The target was a DUF4426 domain-containing protein from Gammaproteobacteria.

Target sequence: MKTMISLLALFALSLSVHADVSSQASHRFGAYELHYSILPSTFIPADVAAAAGIKRSKYESLINVSVTRTGEYGGLPVTLRGTVANLMQQQKPLVFQTIEEQNAVYYLAPLRHTGEEQIHITLEATVEGGEPINLKFTTKLYPDN

Starting binder: SIRPGETPEQYRRRLRRMKIDILIAIIRINDITVLIERGAPEAEIRKKIEELREFLIAAAEDLAAP

Computed backbone of the complex, before any changes:
């Protein structure tokens, strides 16, 4: 009987084989950590996307950003700015919306792309009364197929 | 459905809150999937699963309040 449960778990994991179109990381900056997630907008069901004001499209990904105290979960309110640049150094600001929960804050912005493309993201986050946290990284976006 | 004593606006706000919590859960599940696929340490994956569970418990308690 445990063999059938293991097969179902492996089957469920294989259905989620789009990891190369998603990314996430956590970076420590002393007392704080910056976390980001990038995923296709089409991963979000239509009703959920509508409730959050998210456009679903194979040409739209989402970046979620949160800043936590090191070793804790639950995003803190921050002043957050970001830019996205392509290889031609054409820069656009990231437009974050705030999603507040009971004890956490999440920042969500669309990433628009026309095809497979490499992008450079710059984030600057400041916890009230603290020094700015800066993160720069490169990632690749794919059209959802 | 609308609860006793709940206005239509309160009901609509509660539904929207539930959908936002589902969005957050989907993002967290996607993060866990990425960790698994790149072979992250079991302890890191377990920590993320525990964080998701705690989030869902808090969301359910918040929505169940009268």
């Amino acid at each position: 009987m445990k063999t059938m449960i293991s097969l179902l778990a492996l089957f469920a994991l294989s259905l989620s084989v789009h990891a190369d179109v998603s990314s996430q990381a956590s970076h420590r900056f002393g007392a704080y950590e910056l976390h980001y997630s990038i995923l296709p907008s089409t991963f979000i069901p239509a009703d959920v996307a509508a409730a959050a004001g998210i456009k679903r499209s194979k040409y739209e990904s989402l970046i979620n950003v949160s800043v936590t105290r090191t070793g804790e979960y639950g995003g803190l309110p921050v002043t957050l700015r970001g830019t996205v640049a392509n290889l031609m150094q054409q820069q656009k600001p990231l437009v974050f919306q705030t999603i507040e929960e009971q004890n956490a804050v999440y920042y969500l912005a669309p990433l628009r792309h026309t095809g497979e493309e490499q992008i450079h993201i710059t984030l600057e986050a400041t916890v009230e009364g603290g020094e700015p946290i800066n993160l720069k990284f490169t990632t690749k976006l794919y059209p959802d197929n | 459905s609308i609860r006793p004593g709940e206005t239509p606006e309160q009901y609509r706000r509660r539904l929207r809150r539930m959908k936002i919590d589902i969005l957050i859960a989907i993002i967290r599940i996607n993060d866990i999937t990425v960790l698994i696929e790149r072979g992250a340490p079991e302890a890191e994956i377990r920590k993320k699963i525990e964080e998701l569970r705690e989030f869902l418990i808090a969301a359910a308690e918040d929505l169940a309040a009268p």

All structures and binding effects described here were predicted by computer rather than measured.

The first round changed the binder by R28→K/L35→W/E54→D. On its first helix, R28 had hydrogen-bonded to target Y106 and L35 had rested on target Q24; on its second, E54 had touched target Y73. The combination was predicted to be helpful and became the baseline. In a shifted pose, K28 kept the hydrogen bond and added a salt bridge to target E101, W35 lay against target A25 and H35, and D54 had no lasting partner. Charge pairing and the broader aromatic surface may both have contributed.

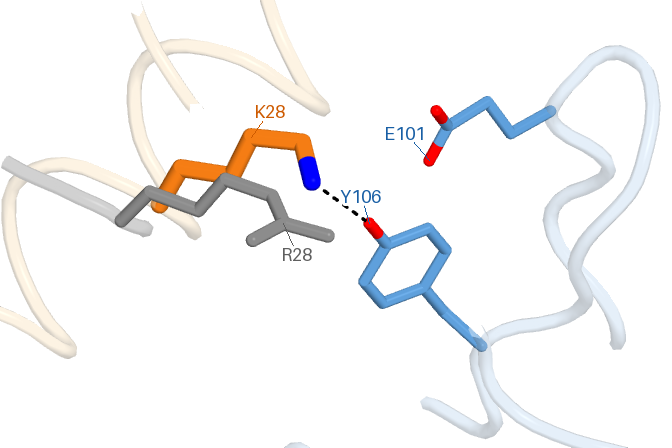
Binder R28→K beside target E101 and Y106, with the old side chain gray, the new one orange and target residues blue. Throughout, dashed lines are the polar contacts of just the one model drawn; the text counts only contacts that most of the models share.

Next came I24→M/R38→W/F55→N. Binder I24 had nestled against target I99, E101 and Y106, R38 had hydrogen-bonded to the target's Y36 backbone, and F55 had covered target E101. This set was predicted to be very harmful. The binder moved, with W38 reaching target H18 and Q24, M24 losing target E101, and N55 only grazing the surface. Binder K28 also lost its hydrogen bond, so the cost may have been spread over several sites.

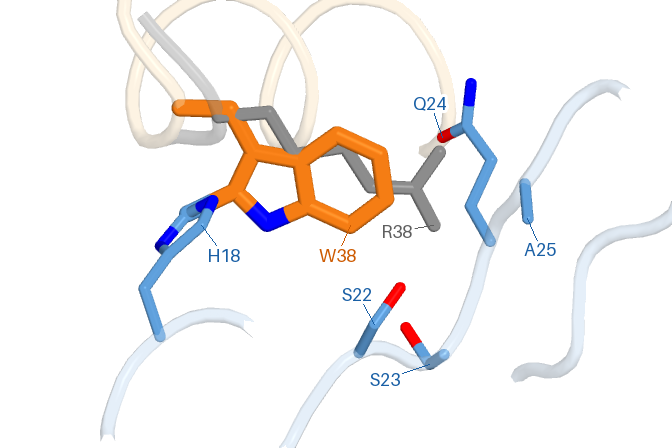
R38→W near target H18, S22 and Q24, with the old binder laid onto the new pose.

Round three tried K28→D/V34→N, replacing the lysine that engaged target E101 and Y106 and a valine that sat on target S37. The pair was predicted to do considerable harm. D28 merely brushed target Y73 and Y106, while N34 met target Q24 in a shifted pose. Trading a long, positive side chain for a short acid near a glutamate was a plausible cause, though it was not tested alone.

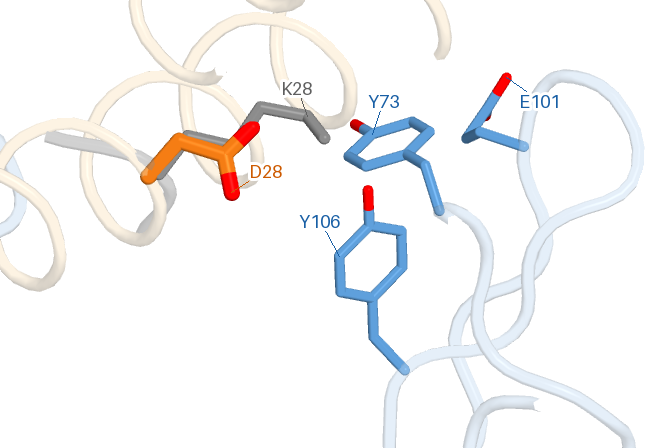
K28→D with target Y73, E101 and Y106.

In L23→R/K48→Y, the binder's leucine had occupied a hydrophobic patch of target I44, I54 and I99, whereas its second-helix lysine had hardly reached target Y73. These substitutions were predicted to be severely harmful. The variant could not be placed reliably, leaving its contacts unknown. Pushing a charge among three isoleucines was the likelier problem, since burial strips away the water that stabilizes it.

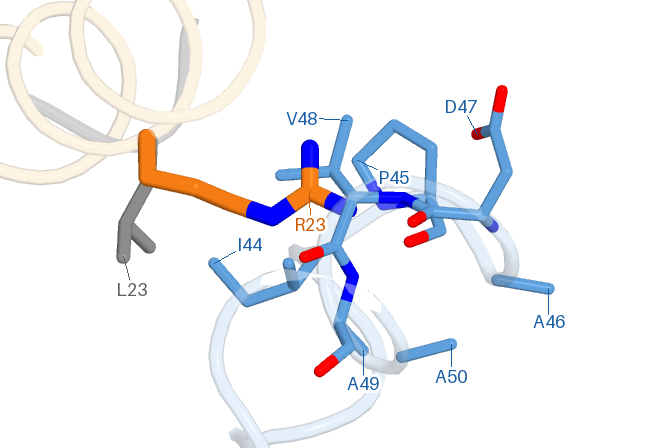
L23→R near target I44, P45 and V48, with the variant laid onto the earlier pose.

The fifth round made D21→K/I27→L on the first helix. Binder D21 had lacked a steady partner, and I27 had touched target N64 and L108. Predicted to be helpful, both were carried into the baseline. K21 formed a salt bridge with target E101, which binder K28 relinquished, and a hydrogen bond with target Q102. L27 kept the isoleucine's partners and added target L39 and Y106. Either the complementary charge or leucine's different branching could have driven the gain.

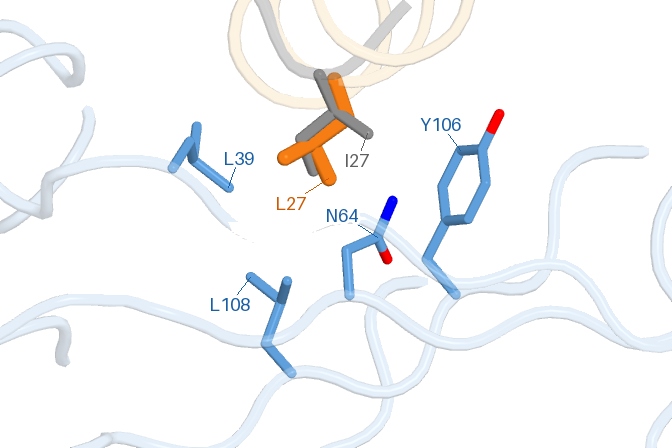
I27→L among target L39, N64, Y106 and L108.

Then came E9→A/L27→I/W35→L. Binder E9 had made no steady contact, L27 had the four partners just described, and W35 had lain on target A25, S26 and H35. The set was predicted to be harmless but no improvement, so the baseline stayed. A9 remained unengaged, I27 touched target L39 and N64, and L35 returned to target Q24. Contacts gained as the pose shifted, including a hydrogen bond from binder N30 to target S22, may have offset the lost packing.

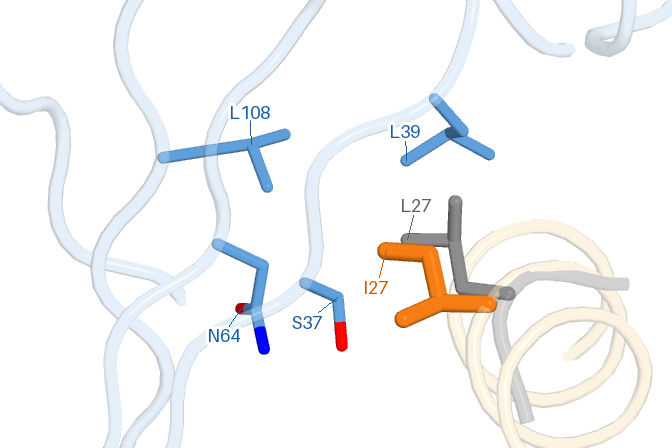
L27→I near target L39, N64 and L108, with the old binder laid onto the new pose.

Round seven made a single substitution, I24→D, where the isoleucine had packed against target I99, E101, A104 and Y106. It was predicted to be very harmful. Of those partners, the aspartate retained only E101 and Y106, and binder K21 lost its hydrogen bond to target Q102. The site probably needed nonpolar bulk and had instead received a small acid beside another acid.

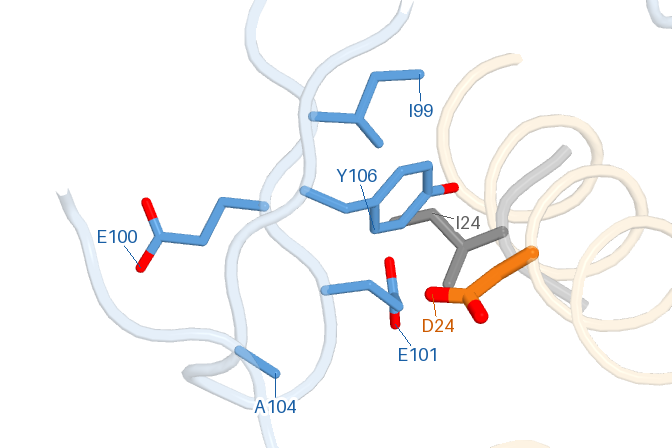
I24→D with target I99, E101, A104 and Y106.

With L27→Y/R38→K, the binder exchanged the leucine lying against target L39 and L108, and the arginine that touched target A25 and bonded to the Y36 backbone. The predicted effect was strongly harmful. Y27 found a hydrogen bond to the target's L62 backbone, but K38 only skimmed target Q24, and binder L23 left target I54 and I99. The larger ring may have levered the helix away from that hydrophobic patch.

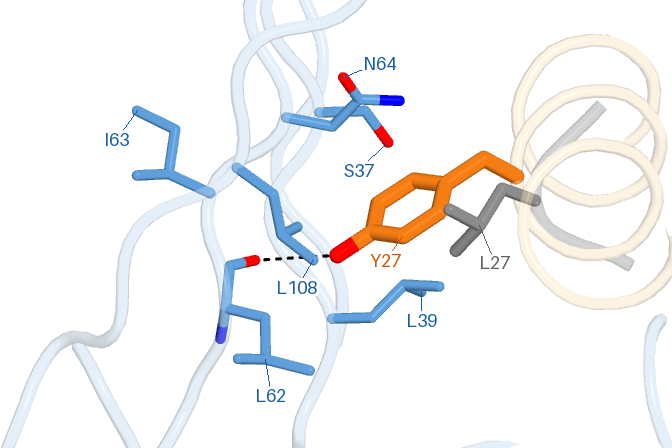
L27→Y near target L39, L62, N64 and L108, with the old binder laid onto the new pose.

The ninth round, K21→S/K28→R, altered two binder lysines, the first paired with target E101 and Q102, the second with target Y106. Together the substitutions were predicted to be harmful. R28 preserved both the packing and the hydrogen bond on the tyrosine, whereas S21 scarcely reached the glutamate. That suggested the lost interactions at position 21 mattered more.

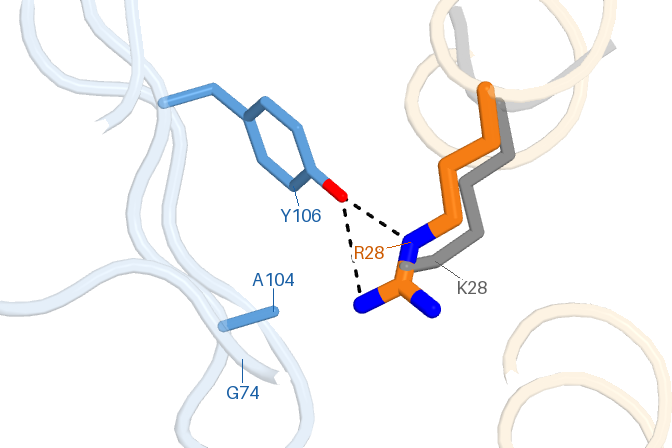
K28→R beside target G74, A104 and Y106.

K21→I/D31→L/K48→Y followed. Binder K21 had held target E101 and Q102, D31 had hydrogen-bonded to target S37, and K48 had been without a stable partner. This trio was predicted to be harmful. As the pose shifted, L31 settled on target S66 and Y106 and Y48 on target Y73, while I21 found nothing lasting. The added packing apparently did not repay the polar interactions given up.

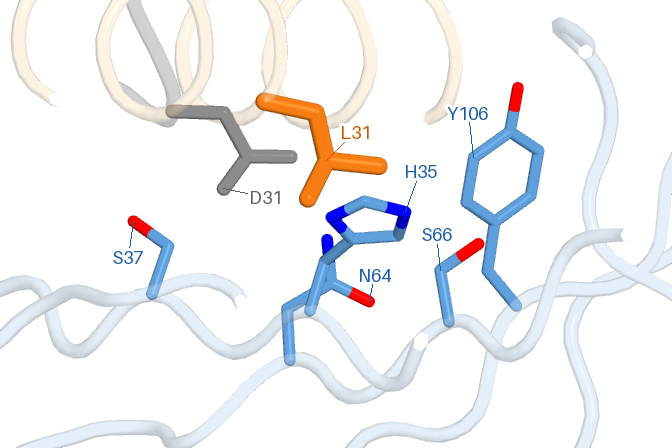
D31→L with target S37, S66 and Y106.

Round eleven combined L27→H/K47→Y/A59→H. Binder L27 had sat among target L39, N64, Y106 and L108; on the second helix, K47 had leaned on target Y73 and the A59 backbone had bonded to target Q102. The result was predicted to be highly harmful. No trustworthy pose emerged, so contacts could not explain it, although a polar ring between target leucines was one reasonable suspect.

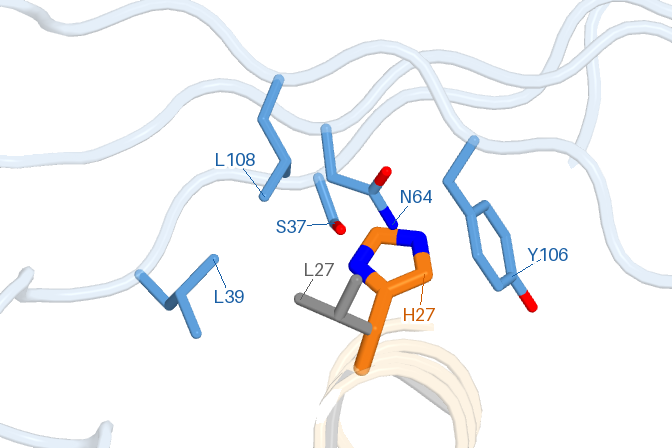
L27→H near target L39, N64, Y106 and L108, with the variant laid onto the earlier pose.

In K21→E/F55→M, both original binder residues had engaged target Q102, and the lysine had also paired with target E101. Substantial harm was predicted. E21 made no steady contact and M55 only grazed target E101. Binder K28 recovered its salt bridge in the shifted pose, evidently without compensating. Charge reversal near the glutamate was probably unfavorable, and losing the aromatic ring may have added to the cost.

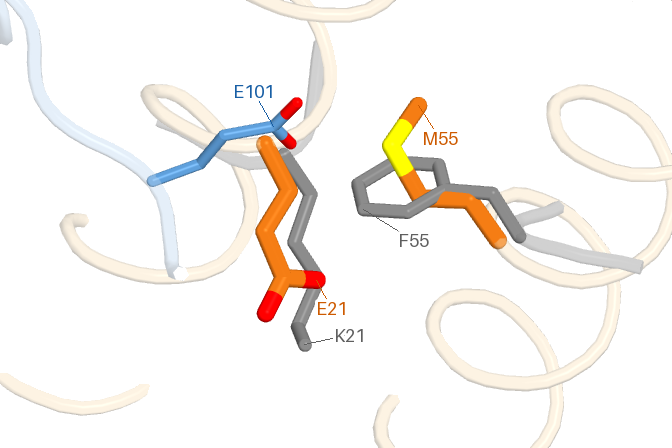
K21→E/F55→M near target E101, with the old binder laid onto the new pose.

Round thirteen tested V34→Y alone, at a first-helix valine that had touched only target S37. The substitution was predicted to be helpful, and it joined the baseline. The tyrosine stretched along the target strand at Y36, S37 and I38 and hydrogen-bonded to target T139, while binder N30 regained a bond to the target's I38 backbone. A broad ring with a polar tip seemed to suit this surface, reaching partners beyond valine's range.

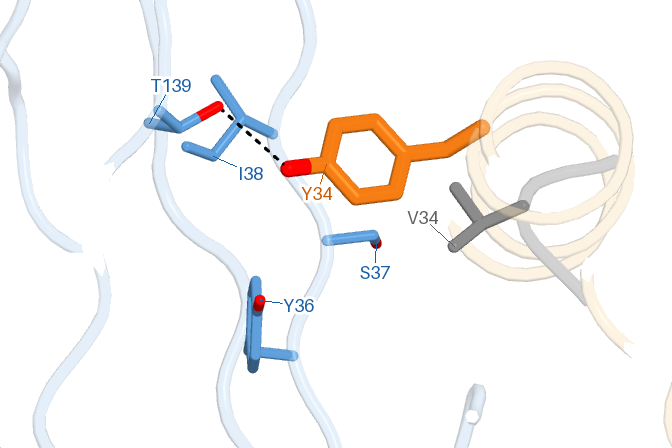
V34→Y with target Y36, S37, I38 and T139.

The next pair was I20→F/F55→N. Binder I20 had contacted target A52 and E101, and F55 had packed against target Q102 and bonded to it through the backbone. The change was predicted to be harmful. The binder adopted a different pose, in which F20 kept only target A52 and N55 had no steady partner. Extra bulk at one site or lost packing at the other could have caused the rearrangement.

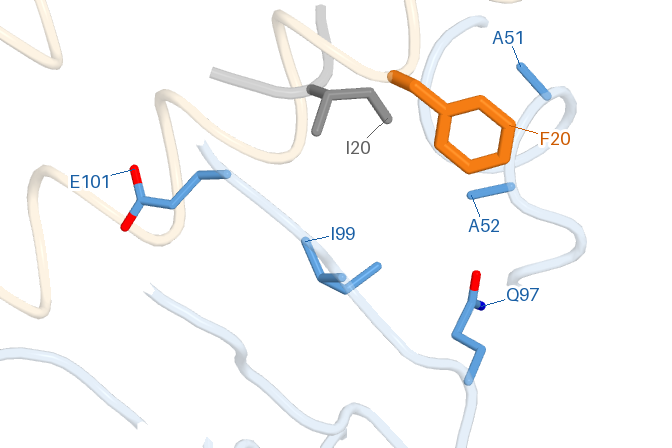
I20→F near target A52, I99 and E101.

In round fifteen, W35→H replaced a tryptophan that had covered target Q24, A25 and Y36 and hydrogen-bonded to the Y36 backbone. It was predicted to be harmless, with no real gain, and was not kept. Histidine preserved that bond and the contact with target A25, while binder K47 gained a salt bridge to target E33. The full size of tryptophan therefore appeared dispensable.

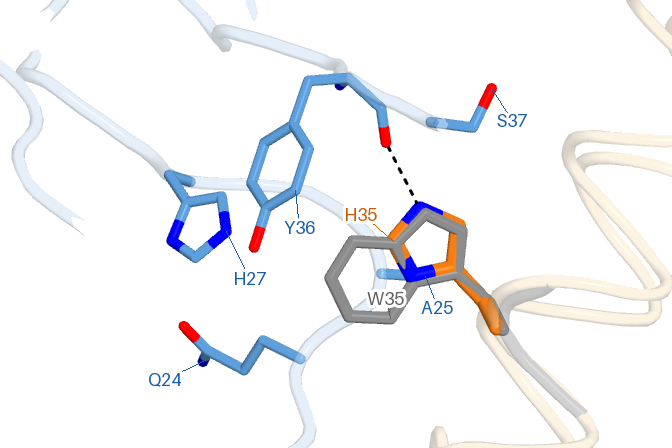
W35→H beside target Q24, A25 and Y36.

R38→Q changed a binder arginine that by now only skirted target S23, T139 and K140. The prediction was essentially neutral, leaving the baseline as it was. Glutamine made just a glancing contact with target S23, suggesting that this position contributed little in the current pose.

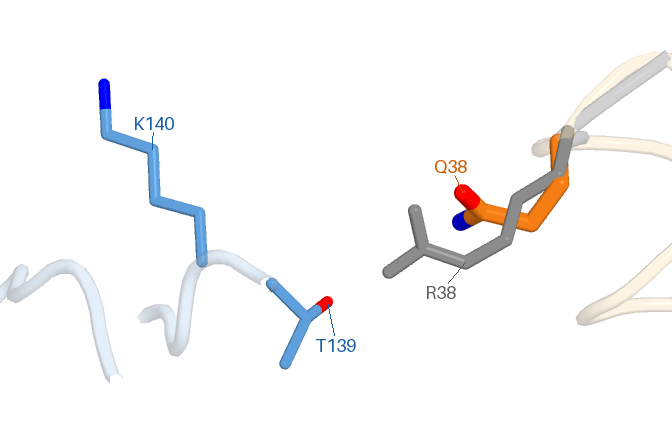
R38→Q near target T139 and K140.

Round seventeen introduced I24→E, where the baseline's isoleucine had rested on target Y106. This was predicted to be very harmful. The glutamate still touched that tyrosine but brought its negative charge close to target E101; the pose shifted, and binder K21 lost its bond to target Q102. Alongside the earlier aspartate, this suggested that an acid was unsuitable here at either length.

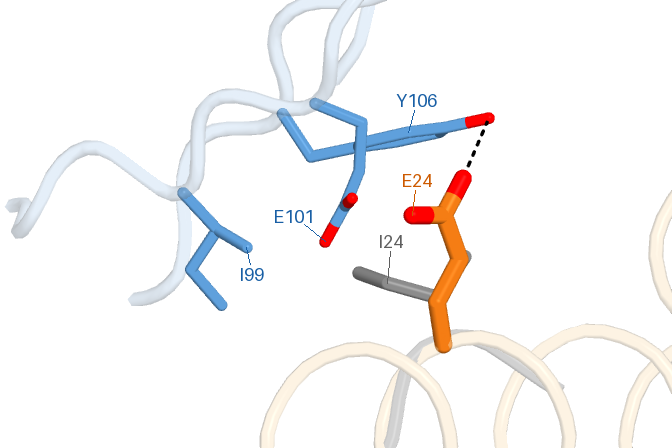
I24→E with target I99, E101 and Y106.

Another round paired L27→Q/E44→T. Binder L27 had packed against target L39 and L108, while E44, on the second helix, had hydrogen-bonded to target S26 and the target's A25 backbone. The pair was predicted to be severely harmful. There was no dependable pose to inspect, so a polar amide in the leucine's place and the removal of the glutamate both remained possible causes.

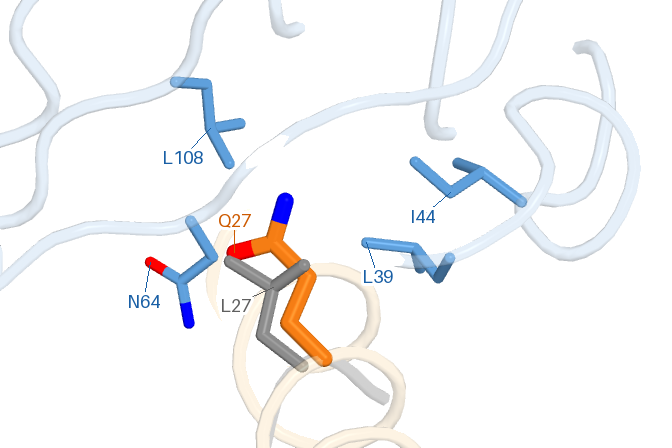
L27→Q near target L39, I44, N64 and L108, with the variant laid onto the earlier pose.

The best design was thus the baseline from round thirteen, carrying D21→K/I27→L/R28→K/V34→Y/L35→W/E54→D. Its interface was modelled with confidence, and it was predicted to bind far better than the starting binder.

Final sequence: SIRPGETPEQYRRRLRRMKIKILIAILKINDITYWIERGAPEAEIRKKIEELRDFLIAAAEDLAAP

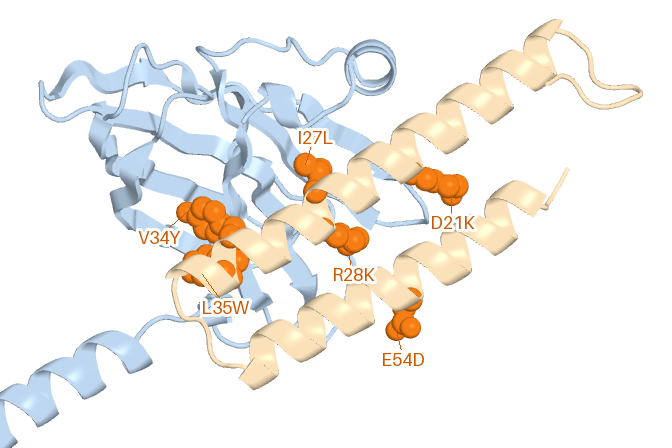
The final complex, with the target pale blue, the binder pale orange and side chains that differ from the start as orange spheres.

Overall, the predictions favored an interface carried by the binder's first helix, with aliphatic side chains at its center: L23 on target I44, V48 and I54, I24 on target Y106, and L27 on target L39 and L108. Beside these they favored lysines, K21 for target E101 and Q102 and K28 for target Y106. Farther along, binder N30 and D31 supplied hydrogen bonds to the target strand, and tyrosine at 34 gave the only gain traced to a single substitution. Binder position 35 accepted a smaller ring, and 38 accepted glutamine. The second helix added support through E44, near target A25 and S26, and F55, against target Q102.

The clearest thing to avoid, by these predictions, was an acid at binder position 24. With less certainty, because the substitutions came in groups, they also disfavored acids at 21 and 28, arginine at 23, polar or aromatic residues at 27, and giving up the phenylalanine at 55.